# Mutational analysis of a minibinder against a JetD C-terminal domain protein

A surface that mixes aliphatic side chains with charged and amide groups poses a chemical problem: a binder must cover the hydrocarbon without stranding polar atoms away from water. Such a site spans strands, helices and loops of the target studied here, the Wadjet protein JetD C-terminal domain-containing protein from Bradyrhizobium sp. CCBAU 51753. All structures are computed, so every effect on binding is a prediction rather than a measurement.

Target sequence, possibly a single domain: MAESRCRRNVFLGDLDLAGIDIFLKLRELIPHLGVSALYSPMLIAVADAGTSHPHCALVEKLGQPDMYSSDRDVSRLAAACRLRAVDQEAVSNQDILQLADRVLE

Starting binder, 81 residues: QFVTIRLTMTPEELADFMDEIDDARSEKGGDFFLFLLPRPDAASGKFRVRVILRPDPDDDEDREAAAMLREIAARVRRRNQ

Each design is made from the best so far, the incumbent, and compared with it. Target residues are labelled as such; all others belong to the binder.

## 1. F32D

Loop residue Phe32 has no assignable contacts, because the starting binder cannot be placed reliably. Aspartate here is predicted to be harmful, and the start remains the incumbent. The variant's placement is also uncertain, so contacts offer no explanation.

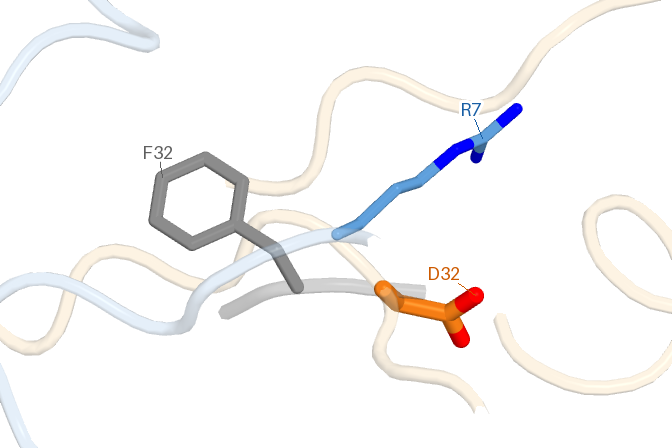
F32D near target Arg7, with the old binder laid onto the new pose (old side chain gray, new orange, target blue). Dashes in these pictures mark polar contacts in a single prediction; the text follows the consensus of the predictions, so the two can differ.

## 2. F47Y

Phe47, in the third strand, likewise has no known partners. Adding a hydroxyl is predicted to be highly beneficial, and this design becomes the incumbent. A defined complex emerges, with Tyr47 against target Ile22 and Leu26. An aromatic ring suits these aliphatic helix residues, although the contacts do not explain why the hydroxyl matters.

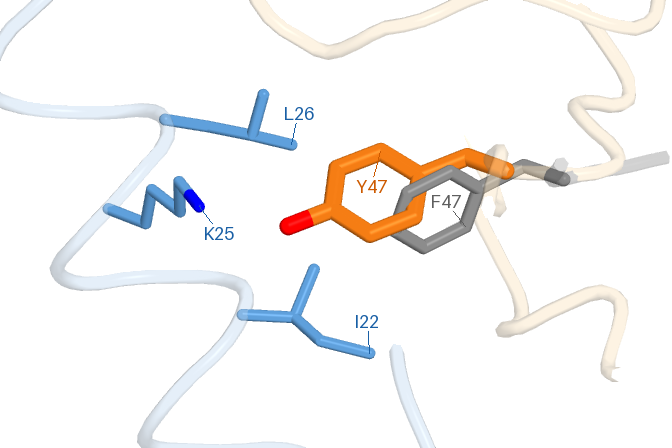
F47Y with target Ile22, Lys25 and Leu26.

## 3. R25D

Arg25, in the first helix, lies along target Arg7 and hydrogen-bonds to target Asn9. The modelled interaction gets much weaker with aspartate, and the pose becomes uncertain. Although opposite in charge to target Arg7, aspartate probably lacks the reach and hydrogen-bond donors needed here.

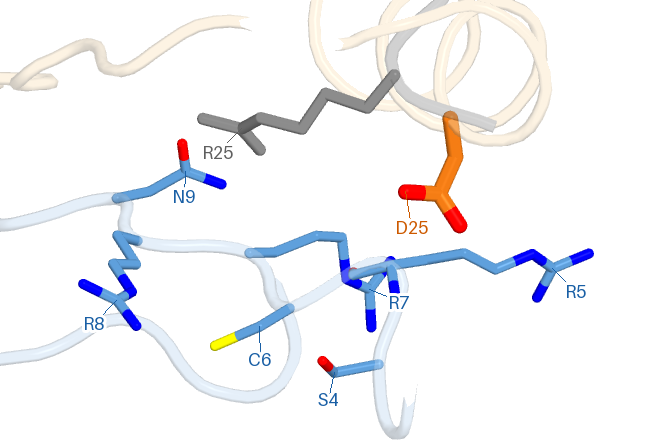
R25D laid onto the earlier pose, near target Arg7, Arg8 and Asn9.

## 4. P11Y + L36W + Y47V

Pro11 grazes target Leu26 and Leu29, Leu36 pairs through its backbone with target Val10 and Leu12, and Tyr47 covers target Ile22 and Leu26. The combination is predicted to be deleterious. Tyr11 reaches target Ile22 and Lys25, while Trp36 keeps the pairing and hydrogen-bonds to target Asn9. However, Val47 has no lasting partner, Pro38 leaves target Leu26, and Arg54 releases target Leu97 and Asp101. These losses may outweigh the gains.

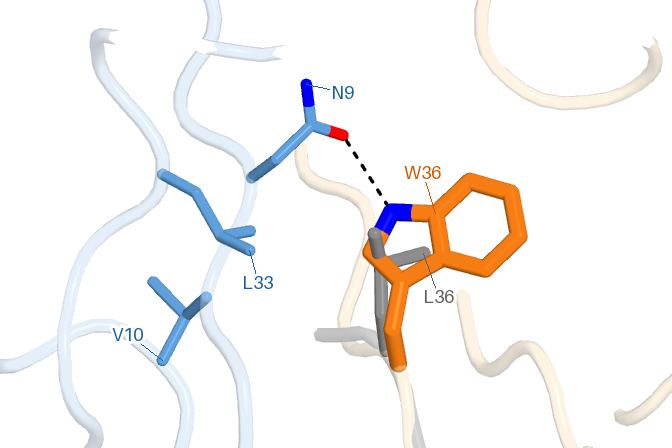
L36W with target Asn9, Val10 and Leu33.

## 5. D22T + L36N + R50E

Asp22 has no persistent target contact, Leu36 joins the strand pairing, and Arg50 hydrogen-bonds to target Gln88. Together the mutations are predicted to be very harmful, leaving no dependable pose. Asparagine's low strand propensity or the charge reversal could contribute, but neither is isolated.

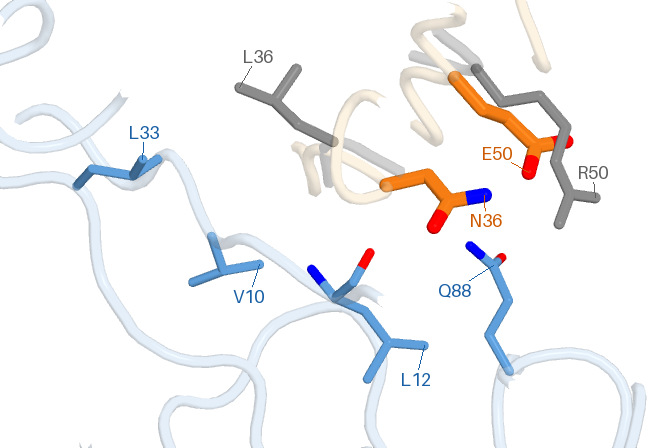
L36N + R50E laid onto the earlier pose, near target Val10, Leu12 and Gln88.

## 6. F2L + L14Q

Phe2 rests on target Ile96 and Leu97, and helical Leu14 on target Leu26. Replacing both makes the modelled interaction far weaker. The binder no longer docks convincingly, perhaps because one hydrophobic contact shrinks while the other turns polar.

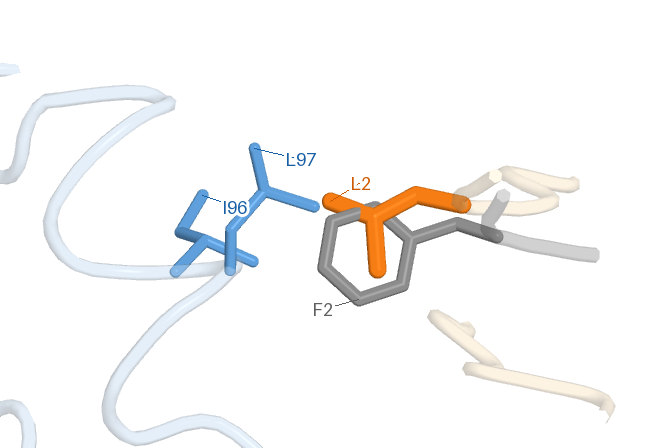
F2L with target Ile96 and Leu97.

## 7. F2Y + D22E

Phe2 again starts against target Ile96 and Leu97, while Asp22 lacks a regular partner. This conservative pair is predicted to be strongly deleterious. No trustworthy complex remains to show which mutation is responsible.

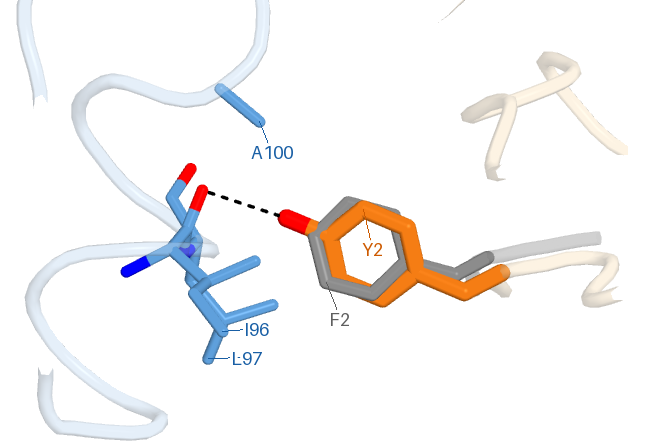
F2Y with target Ile96, Leu97 and Ala100.

## 8. L36A + L37Q + Y47W

Leu36 supplies backbone pairing, Leu37 touches target Leu12 and Gln88, and Tyr47 meets target Ile22 and Leu26. The prediction is that the trio is harmful. All three replacements keep those contacts, and Gln37 adds a hydrogen bond to target Gln88. Elsewhere, Phe2 loses target Ile96, Pro38 loses target Leu26, and Leu34 unpairs from target Arg8, suggesting a less snug fit overall.

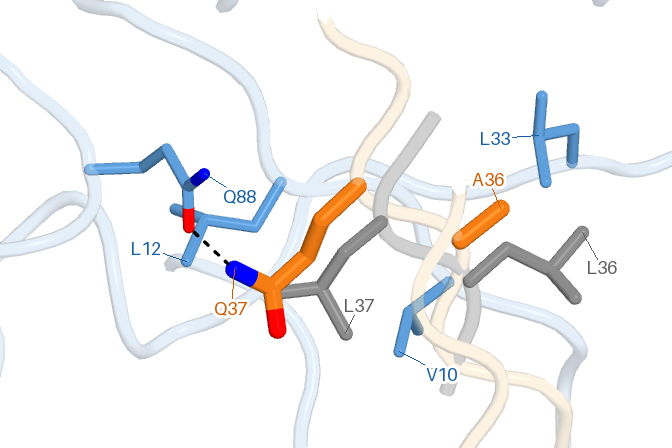
L36A + L37Q with target Val10, Leu12 and Gln88.

## 9. F35G

Phe35 projects from the second strand onto target Val10, Leu12, Ser36 and Leu38. Removing its side chain is predicted to be severely harmful. The pose loses definition, probably because glycine both uncovers a hydrophobic patch and loosens the strand.

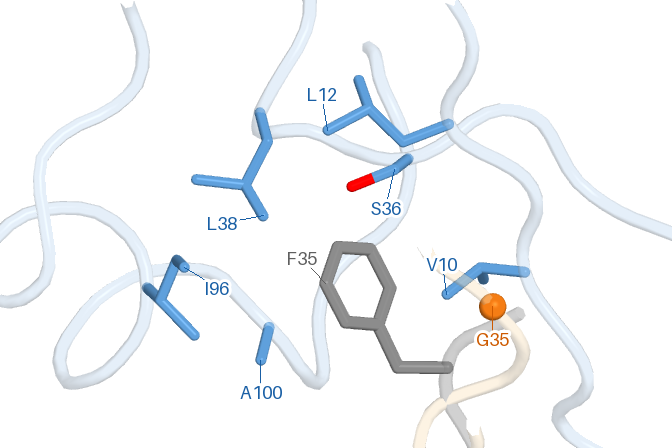
F35G laid onto the earlier pose, near target Val10, Leu12, Ser36 and Leu38.

## 10. F2R + E12K

Phe2 covers target Ile96 and Leu97, whereas Glu12 only brushes target Leu29. With both positions made cationic, the modelled interaction gets much weaker and placement becomes unreliable. A charge beside the aliphatic pair is a plausible cause, though E12K may contribute.

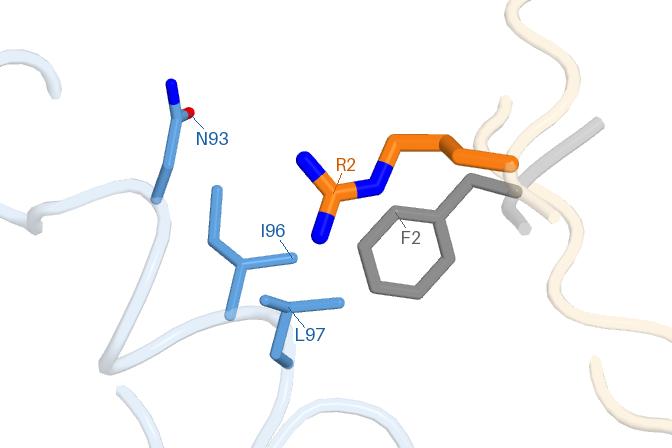
F2R with target Asn93, Ile96 and Leu97.

## 11. Y47K

Tyr47 lies over target Ile22 and Leu26. Lysine is predicted to be highly deleterious, and no settled complex is found. A flexible, charged chain presumably cannot replace the ring's broad face, particularly near target Lys25.

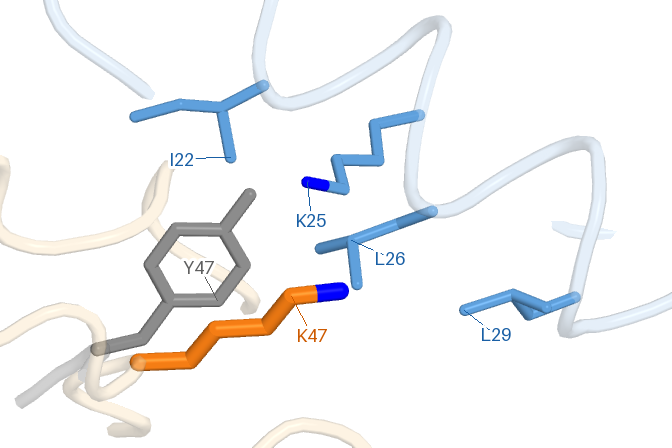
Y47K laid onto the earlier pose, near target Ile22, Lys25 and Leu26.

## 12. D22Y + F33Y + R39L

Asp22 has no stable partner; Phe33 nestles among target Arg8, Val10, Ala100, Asp101 and Arg102; and Arg39 forms salt bridges with target Asp14 and Glu89 while touching target Gln88. The set is predicted to be very harmful. Its pose is unresolved, but leucine cannot form salt bridges, which may account for part of the loss.

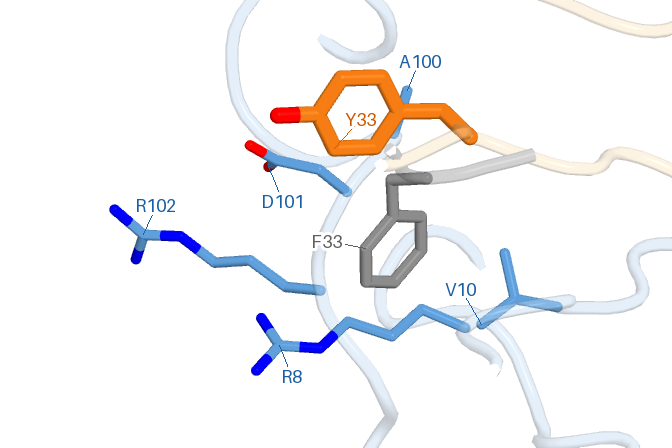
F33Y laid onto the earlier pose, near target Arg8, Val10 and Asp101.

## 13. D22K + F33L + R39N

The same positions change: unengaged Asp22, loop contact Phe33 and salt-bridging Arg39. Again the modelled interaction gets far weaker, with no credible pose. Both designs neutralize position 39, but both also remove Asp22 and Phe33, so the cause remains ambiguous.

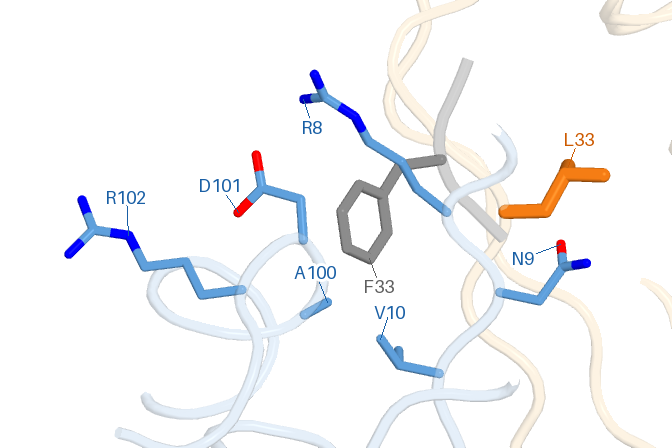
F33L laid onto the earlier pose, near target Arg8, Val10 and Asp101.

## 14. F35L + R39K

Phe35 occupies the patch around target Val10 and Leu38, and Arg39 bridges target Asp14 and Glu89. This pair is predicted to be highly beneficial and gives the new incumbent.

Leu35 retains target Val10 and Leu38 but gives up target Leu12 and Ser36. Lys39 preserves the salt bridges and also lies against target Glu89. Pro38 trades its contact with target Leu26 for a backbone hydrogen bond to target Gln88, while Arg54 loses its bridge to target Asp101. Smaller side chains of similar character may seat the strand better, though neither mutation can be credited alone.

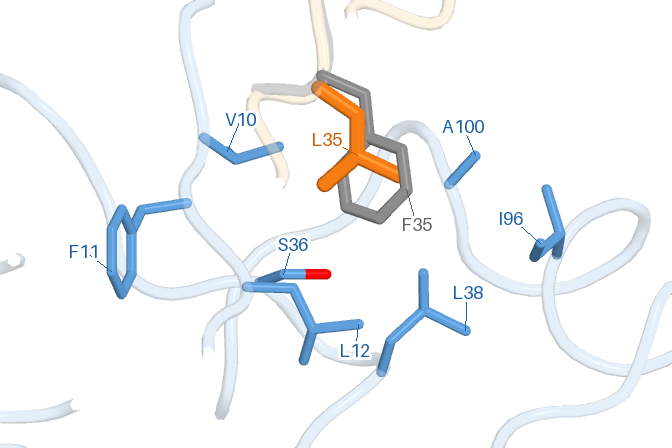
F35L with target Val10, Leu12, Ser36 and Leu38.

## 15. P11M

Pro11 now touches target Lys25. Methionine is predicted to be neutral and is not retained. It also reaches target Ile22, Leu26 and Leu29, and Arg54 regains target Asp101. However, Pro38 loses target Ile22 and Tyr47 loses target Leu26, so Met11 may merely take over surface its neighbors already covered.

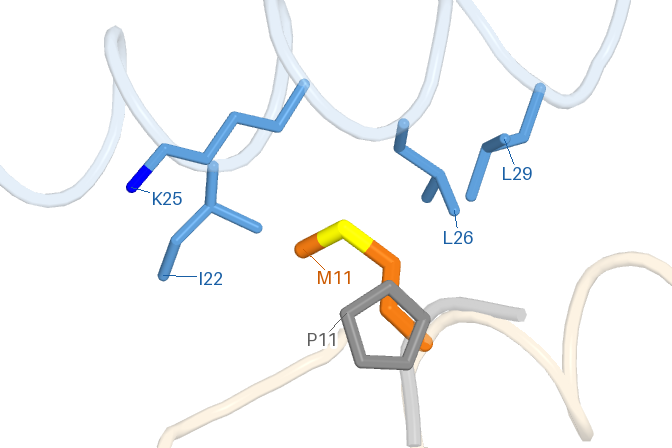
P11M with target Ile22, Lys25, Leu26 and Leu29.

## 16. L37M + R50Q

Leu37 contacts target Leu12 and Gln88, the latter also hydrogen-bonded by Arg50. The pair is predicted to be harmless but no improvement, so the incumbent stands. Met37 keeps leucine's partners and Gln50 disengages, while Arg25 gains target Arg8 and Arg54 gains target Leu97 and Asp101. The Arg50 hydrogen bond appears replaceable.

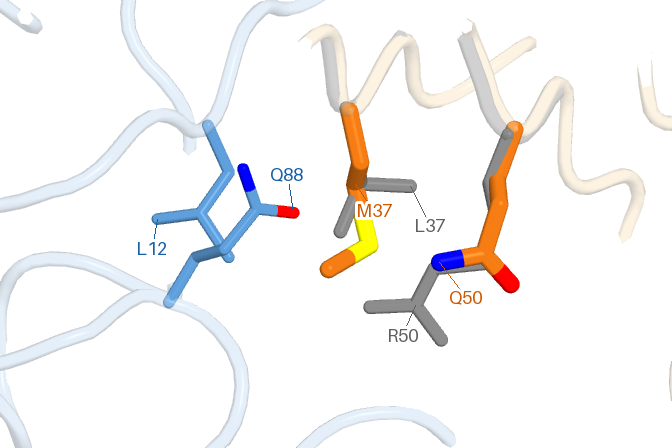
L37M + R50Q with target Leu12 and Gln88.

## 17. F33E + I52D

Phe33 leans on target Arg8 and Asp101, and Ile52 skims target Ile96. Introducing both acids is predicted to be deleterious. The same neighbors remain, but Arg50 loses its hydrogen bond to target Gln88. Carboxylates beside acidic target Asp101 and nonpolar target Ile96 are probably poor matches.

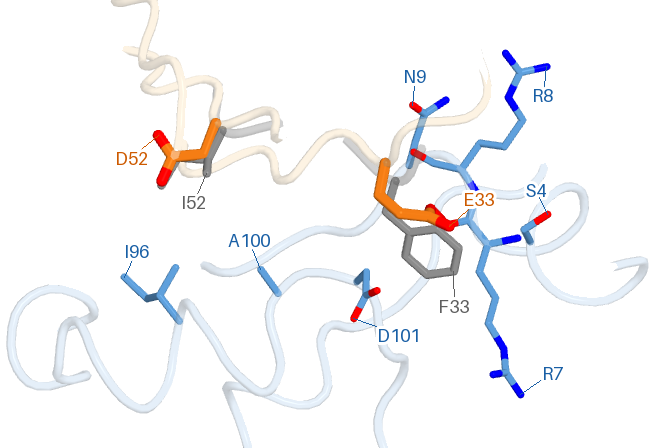
F33E + I52D with target Arg8, Ile96 and Asp101.

## 18. L37F

Leu37 sits against target Leu12 and Gln88. With phenylalanine, the modelled interaction gets weaker. The ring nevertheless extends to target Leu38 and Ile96, and the Gly30 backbone hydrogen-bonds to target Arg8. These gains do not explain the outcome; crowding is one possibility.

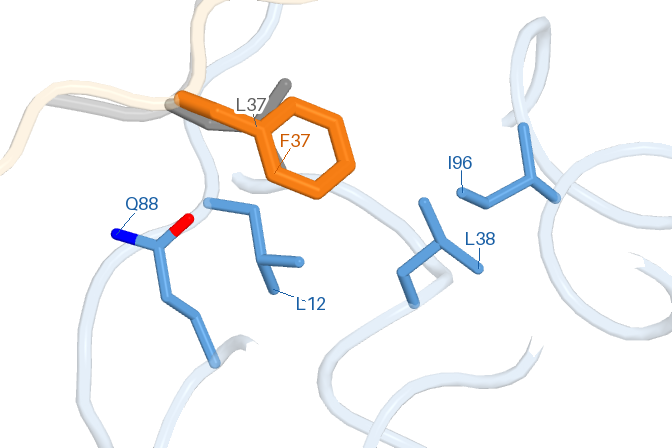
L37F with target Leu12, Leu38, Gln88 and Ile96.

## 19. F2Y + M18N + P38V

Phe2 contacts target Ile96, Leu97 and Ala100, and Met18 target Asn9 and Ile30. Pro38 touches target Phe11 and Ile22 and hydrogen-bonds through its backbone to target Gln88. The combination is predicted to be helpful and becomes the incumbent.

Tyr2 leaves target Ala100 but hydrogen-bonds to target Asn93, and Asn18 adds a hydrogen bond to target Asn9. Val38 gives up target Ile22 but pairs with the backbone of target Leu12, plausibly using the amide hydrogen that proline lacks. Ala15, Leu35 and Ile52 gain nonpolar contacts, while Pro11 leaves target Lys25. Credit cannot be divided, but tolerance of Tyr2 here casts suspicion on D22E in design 7.

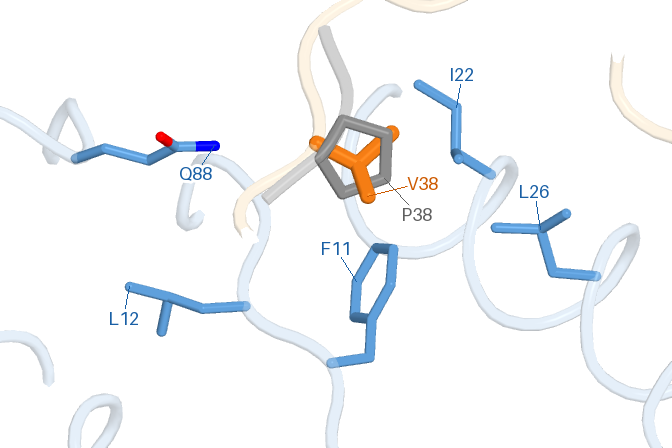
P38V with target Phe11, Leu12, Ile22 and Gln88.

## What the predictions favor

Design 19 is the best overall, carrying F2Y + M18N + F35L + P38V + R39K + F47Y. It has a well-defined modelled interface and is predicted to be a large improvement on the start.

Final sequence: QYVTIRLTMTPEELADFNDEIDDARSEKGGDFFLLLLVKPDAASGKYRVRVILRPDPDDDEDREAAAMLREIAARVRRRNQ

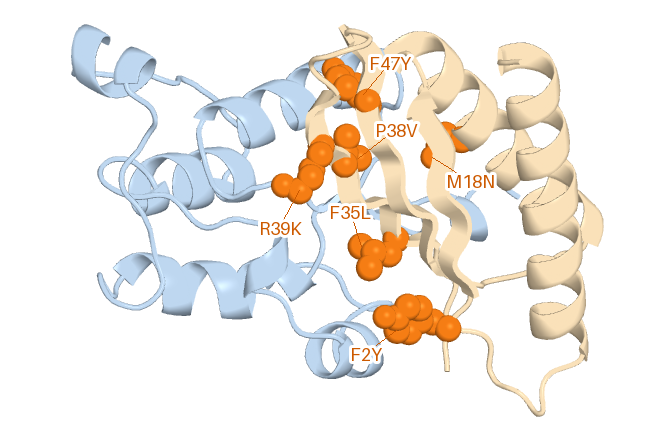
The final complex, with the target pale blue, the binder pale orange and side chains that differ from the start as orange spheres.

The predictions favor a binder strand whose backbone, at positions 34, 36 and 38, pairs with target Arg8, Val10 and Leu12. Along it, they favor medium-sized hydrophobic residues at 35 and 37, valine at 38, and a cation at 39 facing target Asp14 and Glu89. On the flanks, Tyr47 and Leu14 cover the target's Ile22–Leu26 patch, an aromatic at 2 covers target Ile96 and Leu97, and Phe33 lies against target Arg8 and Asp101. Asn18, Asp22 and Arg25 provide polar partners for target Asn9.

Single mutations argue against aspartate at 25 or 32, glycine at 35, phenylalanine at 37 and lysine at 47. Combined mutations more tentatively discourage replacing Asp22, neutralizing position 39, or putting charges at 2, 33 and 52. Additional contacts alone do not ensure stronger predicted binding.